# Designing a nanobody against a BolA-like protein

We start with a nanobody modelled against a BolA-like protein from Basidiomycota. Its CDR1 and CDR2 loops rest mainly on the target's helices, while CDR3 lies against the strands and a neighbouring loop.

The target: MSSSQPGPVESSIRSKLTELLKPTTLNIANDSSKHKHHAPMRESGGGNGETHFSVEVVSDEFTGKKTIQRHRMINNALAQEFQEGLHALSLNTKTPQEVEAQQ

The starting nanobody: ELQLVESGGGLVQAGGSLTVSCAASGFTDDFYTEGWSRQAPGKERELVAAINFVDFTYYADTVKGRFTISRDNAKNTLYLQMNSLKPEDTAMYYCAKSGQSGNGFRDYWGQGTQVTVSG

Predicted starting complex, target first:
Amino acid sequence: MSSSQPGPVESSIRSKLTELLKPTTLNIANDSSKHKHHAPMRESGGGNGETHFSVEVVSDEFTGKKTIQRHRMINNALAQEFQEGLHALSLNTKTPQEVEAQQ
Amino acid sequence: ELQLVESGGGLVQAGGSLTVSCAASGFTDDFYTEGWSRQAPGKERELVAAINFVDFTYYADTVKGRFTISRDNAKNTLYLQMNSLKPEDTAMYYCAKSGQSGNGFRDYWGQGTQVTVSG
Repeated sequence: MSSSQPGPVESSIRSKLTELLKPTTLNIANDSSKHKHHAPMRESGGGNGETHFSVEVVSDEFTGKKTIQRHRMINNALAQEFQEGLHALSLNTKTPQEVEAQQ
Repeated sequence: ELQLVESGGGLVQAGGSLTVSCAASGFTDDFYTEGWSRQAPGKERELVAAINFVDFTYYADTVKGRFTISRDNAKNTLYLQMNSLKPEDTAMYYCAKSGQSGNGFRDYWGQGTQVTVSG
């Protein structure tokens, strides 16, 4: 049973990355609560629980790109989300062939 | 060793300006979001400004138009220029970095620098 209630930031990340990368895998996890208890960023008025996300994405669009280039293309696509309170992304970016080579 | 050291705090009159600085050492990754949080007595900490590794910025509504975050990557130093200061800006100001560590996040904070705005 899935009763996912993603907030607006998670939904926007999913939509933008799907369009940008046409991924074969896209997993997005809201990690914001893991920082509530141990970090000074826990609350900043309207924090609303959407400040930290982990993203696993597999896409052919990463072919020929080094890690910093992959991270740059993703972060550039999410400029609005950063300006609206997205603080941090943890990214795992691979091509389908990189995934196969690990098996 | 990973360190963040803030400096530049002090006493300033309302309407004045102040720059606080954060020297970072031991950090080798380029994927950090860097920022400034503040905590006034009896209040929770709040993030007031941040900048990510592609230079997009965030500002809390309470400081927009008055505060500017910037960094000098050659010196590993983060700055917060605070203009048009108000007594409500009185707080301990903390430099912060949040970055990827393996499959998760690591958050780093300095010990803070006090800014006091008298009115």

Numbering is sequential along each chain and follows no antibody scheme. All the structures here are computed rather than measured, as is every verdict on whether a change strengthens, weakens or preserves binding. Each round makes one change to the parent sequence, the best binder up to that point.

Round 1. F56T replaces a CDR2 ring lying against the target's helical Asn76, Ala79 and Phe82. With this change, predicted affinity is about preserved, and the parent sequence stays. Threonine keeps target Ala79 and Phe82 and trades Asn76 for Gln83, so the ring seems dispensable.

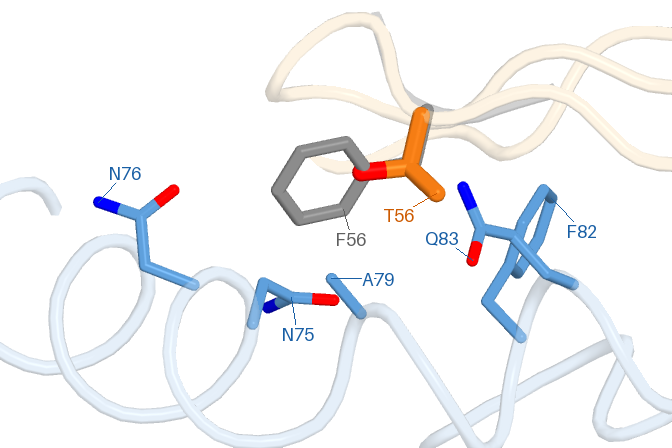
F56T near target Asn76, Ala79, Phe82 and Gln83, with the old side chain gray, the new one orange and target residues blue. These views use one predicted model apiece and draw its polar contacts as dashes; only those that persist from model to model count as bonds in the text.

Round 2. D107H changes a CDR3 aspartate that touches Ala39 in a target loop. Predicted binding drops sharply. No reliable bound arrangement emerges, so contacts cannot tell us why.

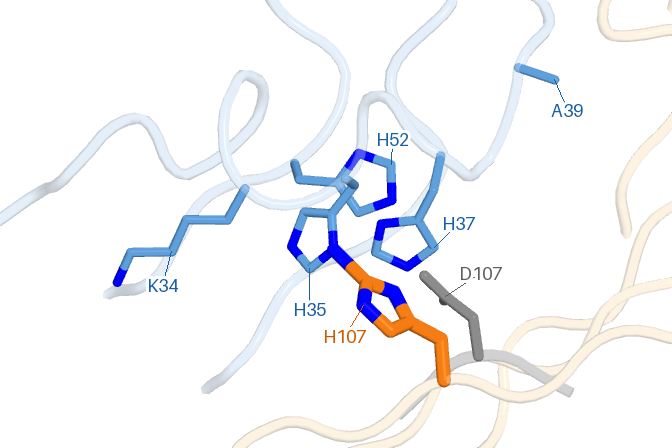
D107H near target His35, Ala39 and His52.

Round 3. N52Y puts a large ring in CDR2, where asparagine meets target Phe82. Expected binding afterwards: greatly reduced. The nanobody cannot be placed with confidence, perhaps because tyrosine lacks room.

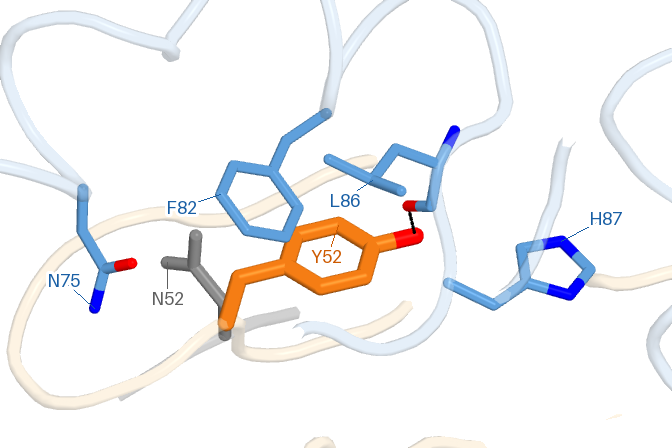
N52Y beside target Asn75, Phe82 and His87.

Round 4. F105M alters a CDR3 ring nestled among target Asp31, His35 and the strand residues His52, Phe53, Ala88, Leu89 and Ser90. This variant is predicted to engage the target less strongly than the parent sequence. Methionine loses target Asp31, His52 and Phe53, suggesting that a slender, flexible chain fills the site less well.

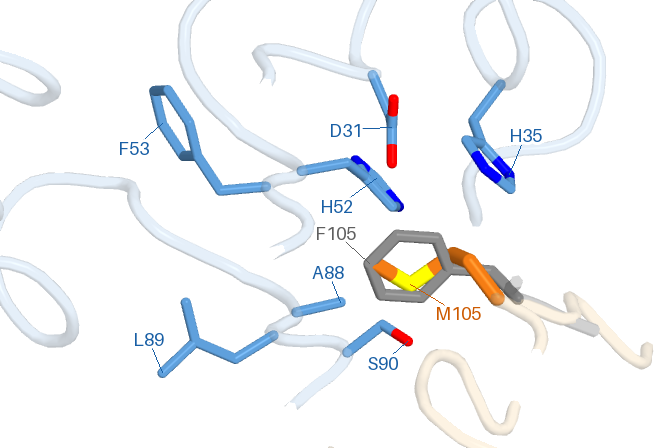
F105M among target Asp31, His35, His52 and Phe53.

Round 5. F31G removes the CDR1 side chain covering Thr67, Ile68 and His71 on a target helix. Without it, modelled affinity falls. Glycine only grazes target Ile68, and although binder Asp30 now meets that residue, it probably cannot replace the surface the ring buries.

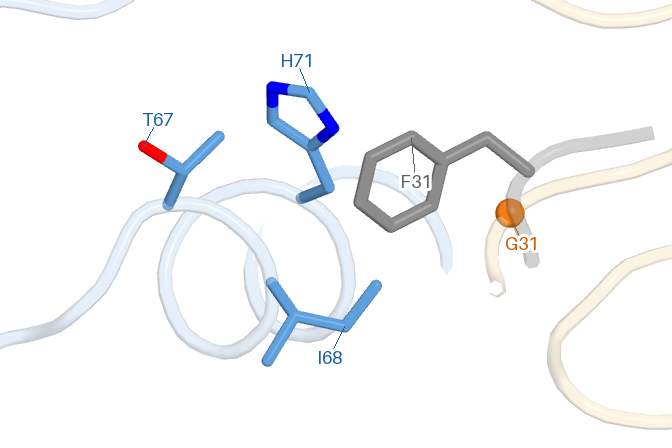
F31G facing target Thr67, Ile68 and His71.

Round 6. T33N changes a CDR1 threonine that touches target Phe82 and His87 and hydrogen-bonds to the latter's backbone. Computed binding drops. Asparagine keeps the bond but loses the packing, and binder Tyr58 leaves target Phe82. The bond alone is apparently not enough.

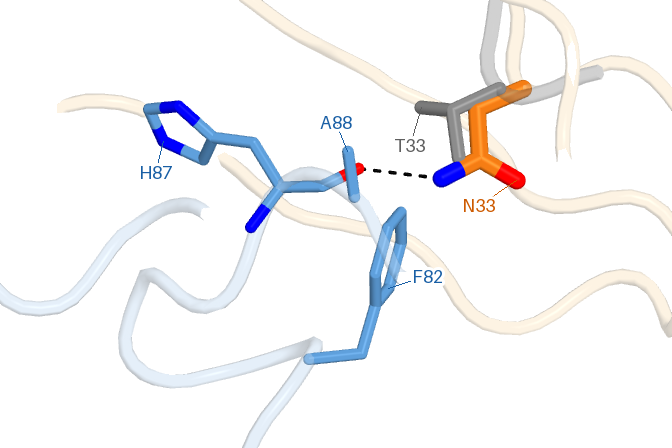
T33N beside target Phe82 and His87.

Round 7. Y58R puts a positive charge in CDR2, where tyrosine rests on target Phe82 and Gly85. Predicted binding afterwards: improved, and Y58R joins the parent sequence. Arginine forms a salt bridge with target Glu43 and hydrogen bonds to the backbone of target Phe82 and Leu86. Next door, the backbone of binder Thr57 gains a bond to target Gln83. Arginine's reach and multiple donors likely let it tie these parts of the target together.

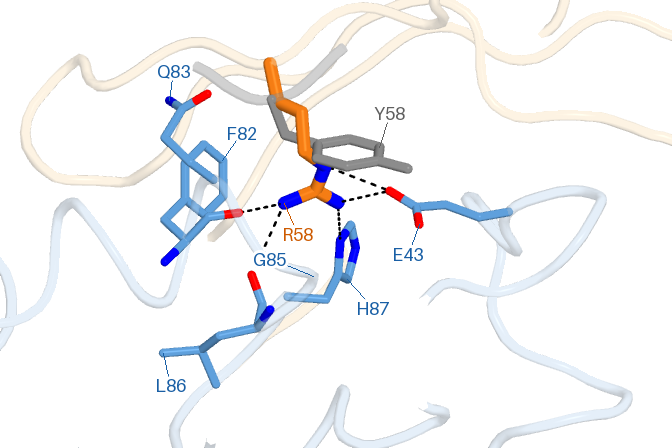
Y58R with target Glu43, Phe82, Gln83 and Leu86.

Round 8. D107Y returns to the CDR3 aspartate, which now only brushes target His35 and His38. The variant is expected to bind less strongly than the parent sequence. Yet tyrosine hydrogen-bonds to target His35 and His52 and touches Ala39 and Pro40, so the added contacts do not explain the result. Both replacements here exchange a small acid for a ring, and either charge or size may matter.

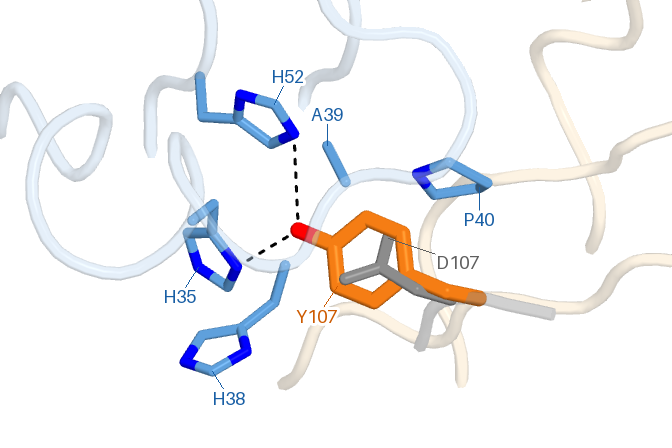
D107Y with target His35, Ala39, Pro40 and His52.

Round 9. A50V enlarges a CDR2 alanine that scarcely reaches target Met41 and Phe82. With this change, predicted affinity climbs, and we carry A50V forward alongside Y58R. Valine settles against target Phe82, while binder Thr33 gives up that contact. The extra methyl groups plausibly fill a small hydrophobic gap.

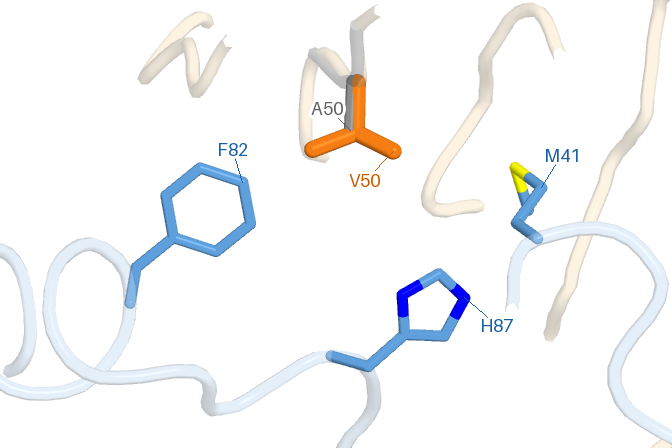
A50V near target Met41 and Phe82.

Round 10. G102T adds a side chain to a CDR3 glycine that skims target Ser90. Modelled binding drops. Threonine makes the same faint contact, which explains little; the loop may need glycine's backbone freedom.

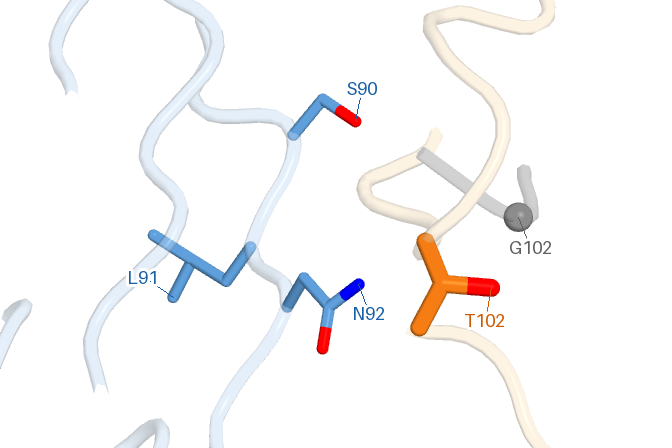
G102T near target Ser90, Leu91 and Asn92, with the old binder laid onto the new pose.

Round 11. N52L makes the CDR2 asparagine beside target Phe82 hydrophobic. Predicted binding afterwards: much reduced. As with tyrosine, no dependable pose appears. Leucine is only a little larger than asparagine, so the polar amide may matter as well as size.

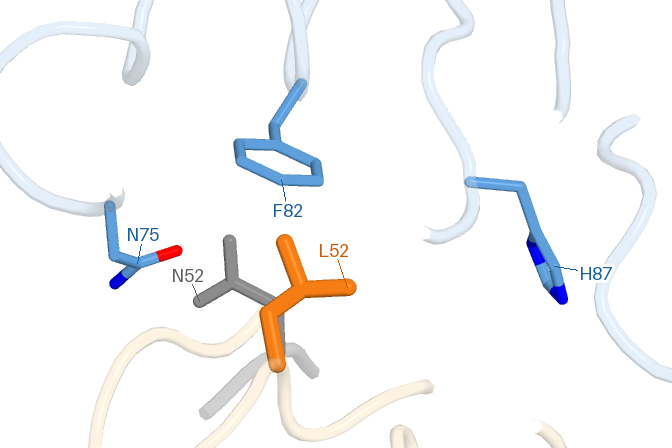
N52L beside target Asn75, Phe82 and His87.

Round 12. F105W enlarges the CDR3 ring seated against the target's strands, Asp31 and His35. The variant is computed to hold the target less tightly than the parent sequence. Tryptophan retains those contacts and adds hydrogen bonds to target Asp31 and Ser54, which leaves the loss unexplained, though its bulk may strain the fit.

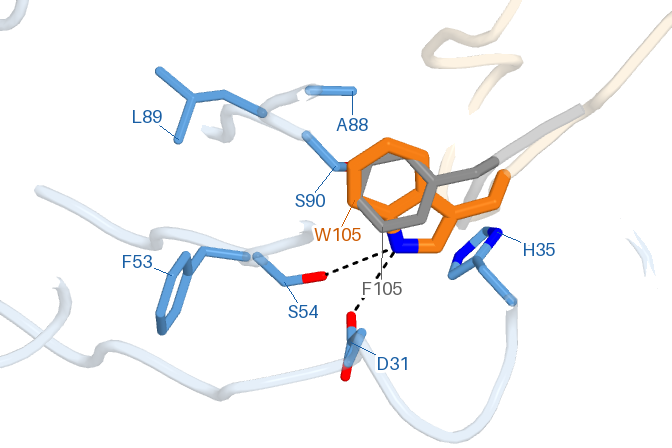
F105W among target Asp31, His35, Phe53 and Ser54.

Round 13. T33Y puts a ring in CDR1, where threonine touches target His87 and bonds to its backbone. With this change, expected affinity falls steeply. Tyrosine bonds instead to target Asn75 and the Leu89 backbone, while binder Phe31 loses target Ile68 and His71. The ring probably pushes CDR1 out of position.

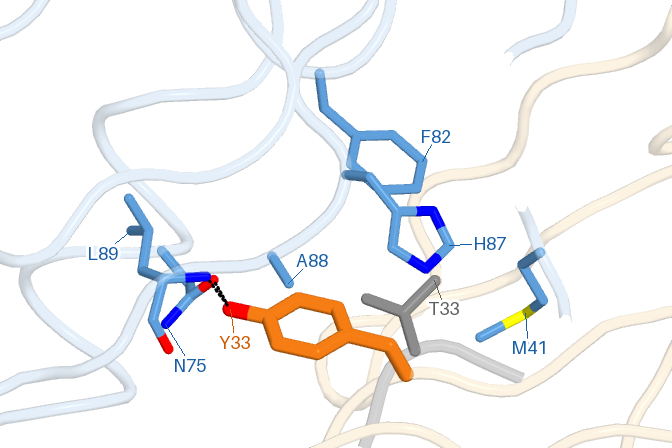
T33Y with target Asn75, His87, Ala88 and Leu89.

Round 14. T33L replaces that same threonine, bonded to target His87, with a hydrocarbon side chain. Predicted binding drops sharply, and there is no trustworthy pose to inspect. Taken with asparagine and tyrosine, this suggests a site suited to threonine's compact, branched shape and hydroxyl.

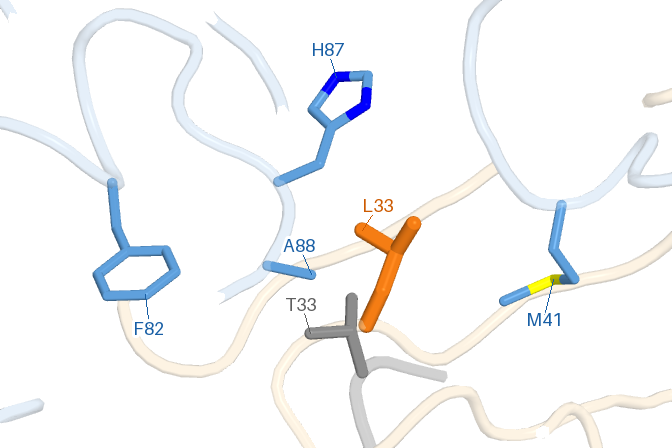
T33L near target Met41, Phe82 and His87.

Round 15. F105Y adds a hydroxyl to the CDR3 ring lying on target His52, Phe53 and their neighbours. Computed binding afterwards: reduced. Tyrosine keeps most contacts but swaps packing against target Phe53 for a bond to its backbone. Burying a polar group may cost more than the bond returns, as it may for tryptophan.

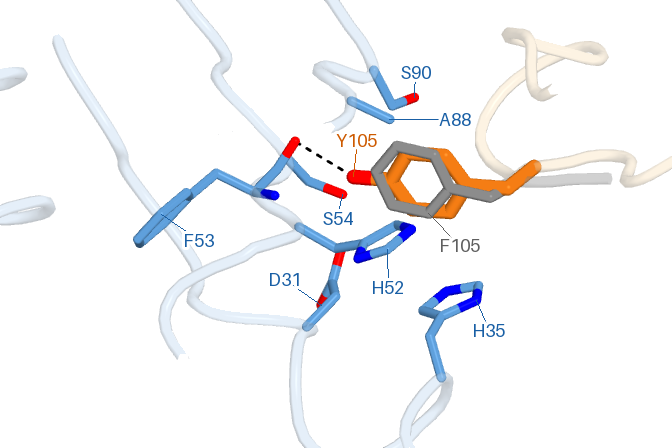
F105Y among target His35, His52 and Phe53.

Round 16. S98R lengthens a CDR3 serine in glancing contact with target Met41, His52, His87 and Ala88. The variant is predicted to engage far less strongly than the parent sequence. Its placement is uncertain; a long, charged side chain may not fit among these residues.

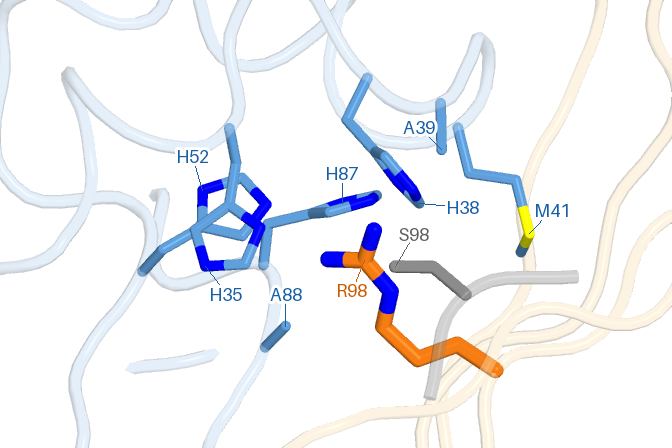
S98R near target Met41, His52, His87 and Ala88.

Round 17. V54E brings an acid into CDR2, where valine lies against the target's helical Arg72, Asn75 and Asn76. With this change, modelled affinity falls steeply. Glutamate makes a salt bridge with target Arg72 but loses Asn75. The ion pair probably cannot repay the lost packing and the cost of stripping water from the charge.

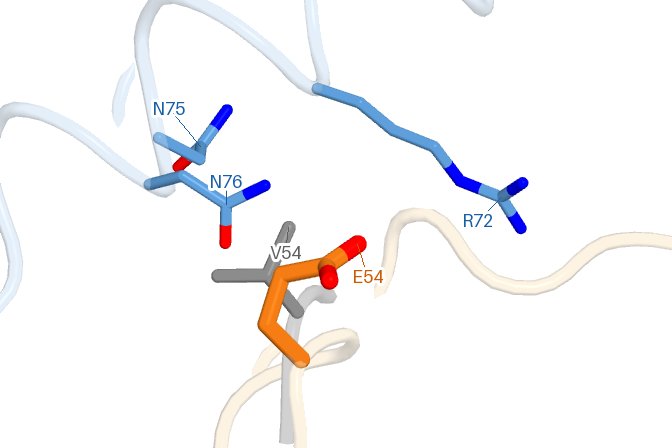
V54E facing target Arg72, Asn75 and Asn76.

The best design overall is A50V+Y58R. It is predicted to bind better than the starting nanobody, and its modelled interface carries moderate confidence.

Its sequence: ELQLVESGGGLVQAGGSLTVSCAASGFTDDFYTEGWSRQAPGKERELVAVINFVDFTRYADTVKGRFTISRDNAKNTLYLQMNSLKPEDTAMYYCAKSGQSGNGFRDYWGQGTQVTVSG

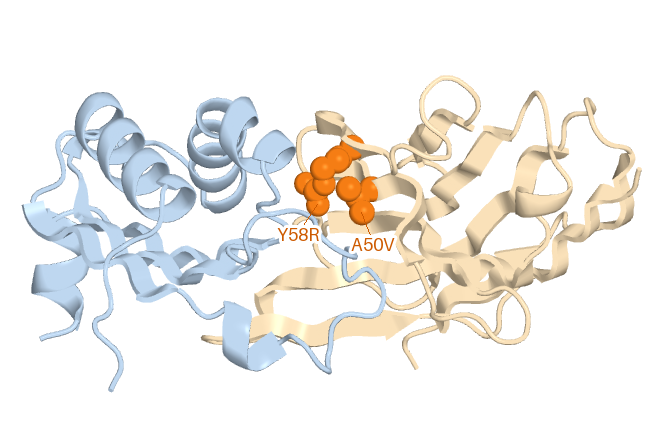
The final complex, with the target pale blue, the binder pale orange and the A50V+Y58R side chains as orange spheres.

So what does this target want? Around target Phe82, the predictions favor a binder with Val50 for modest hydrophobic bulk, Asn52 as a small polar neighbour, and Arg58 to reach target Glu43 and nearby backbone. Binder position 56 accepts phenylalanine or threonine. They also favor the binder's hydrophobic Phe31 and Val54 against the helical surface, compact Thr33 at the backbone of target His87, and the plain ring of binder Phe105 against the strands. The binder's Phe53, Gln100 and Trp109 make contacts too, but remain untested.

The predictions argue against larger side chains at binder positions 33, 52, 98 and 102, a ring in place of Asp107, and an acid at 54. Extra hydrogen bonds or salt bridges are no guarantee of better predicted binding, especially where they replace a side chain that already fits.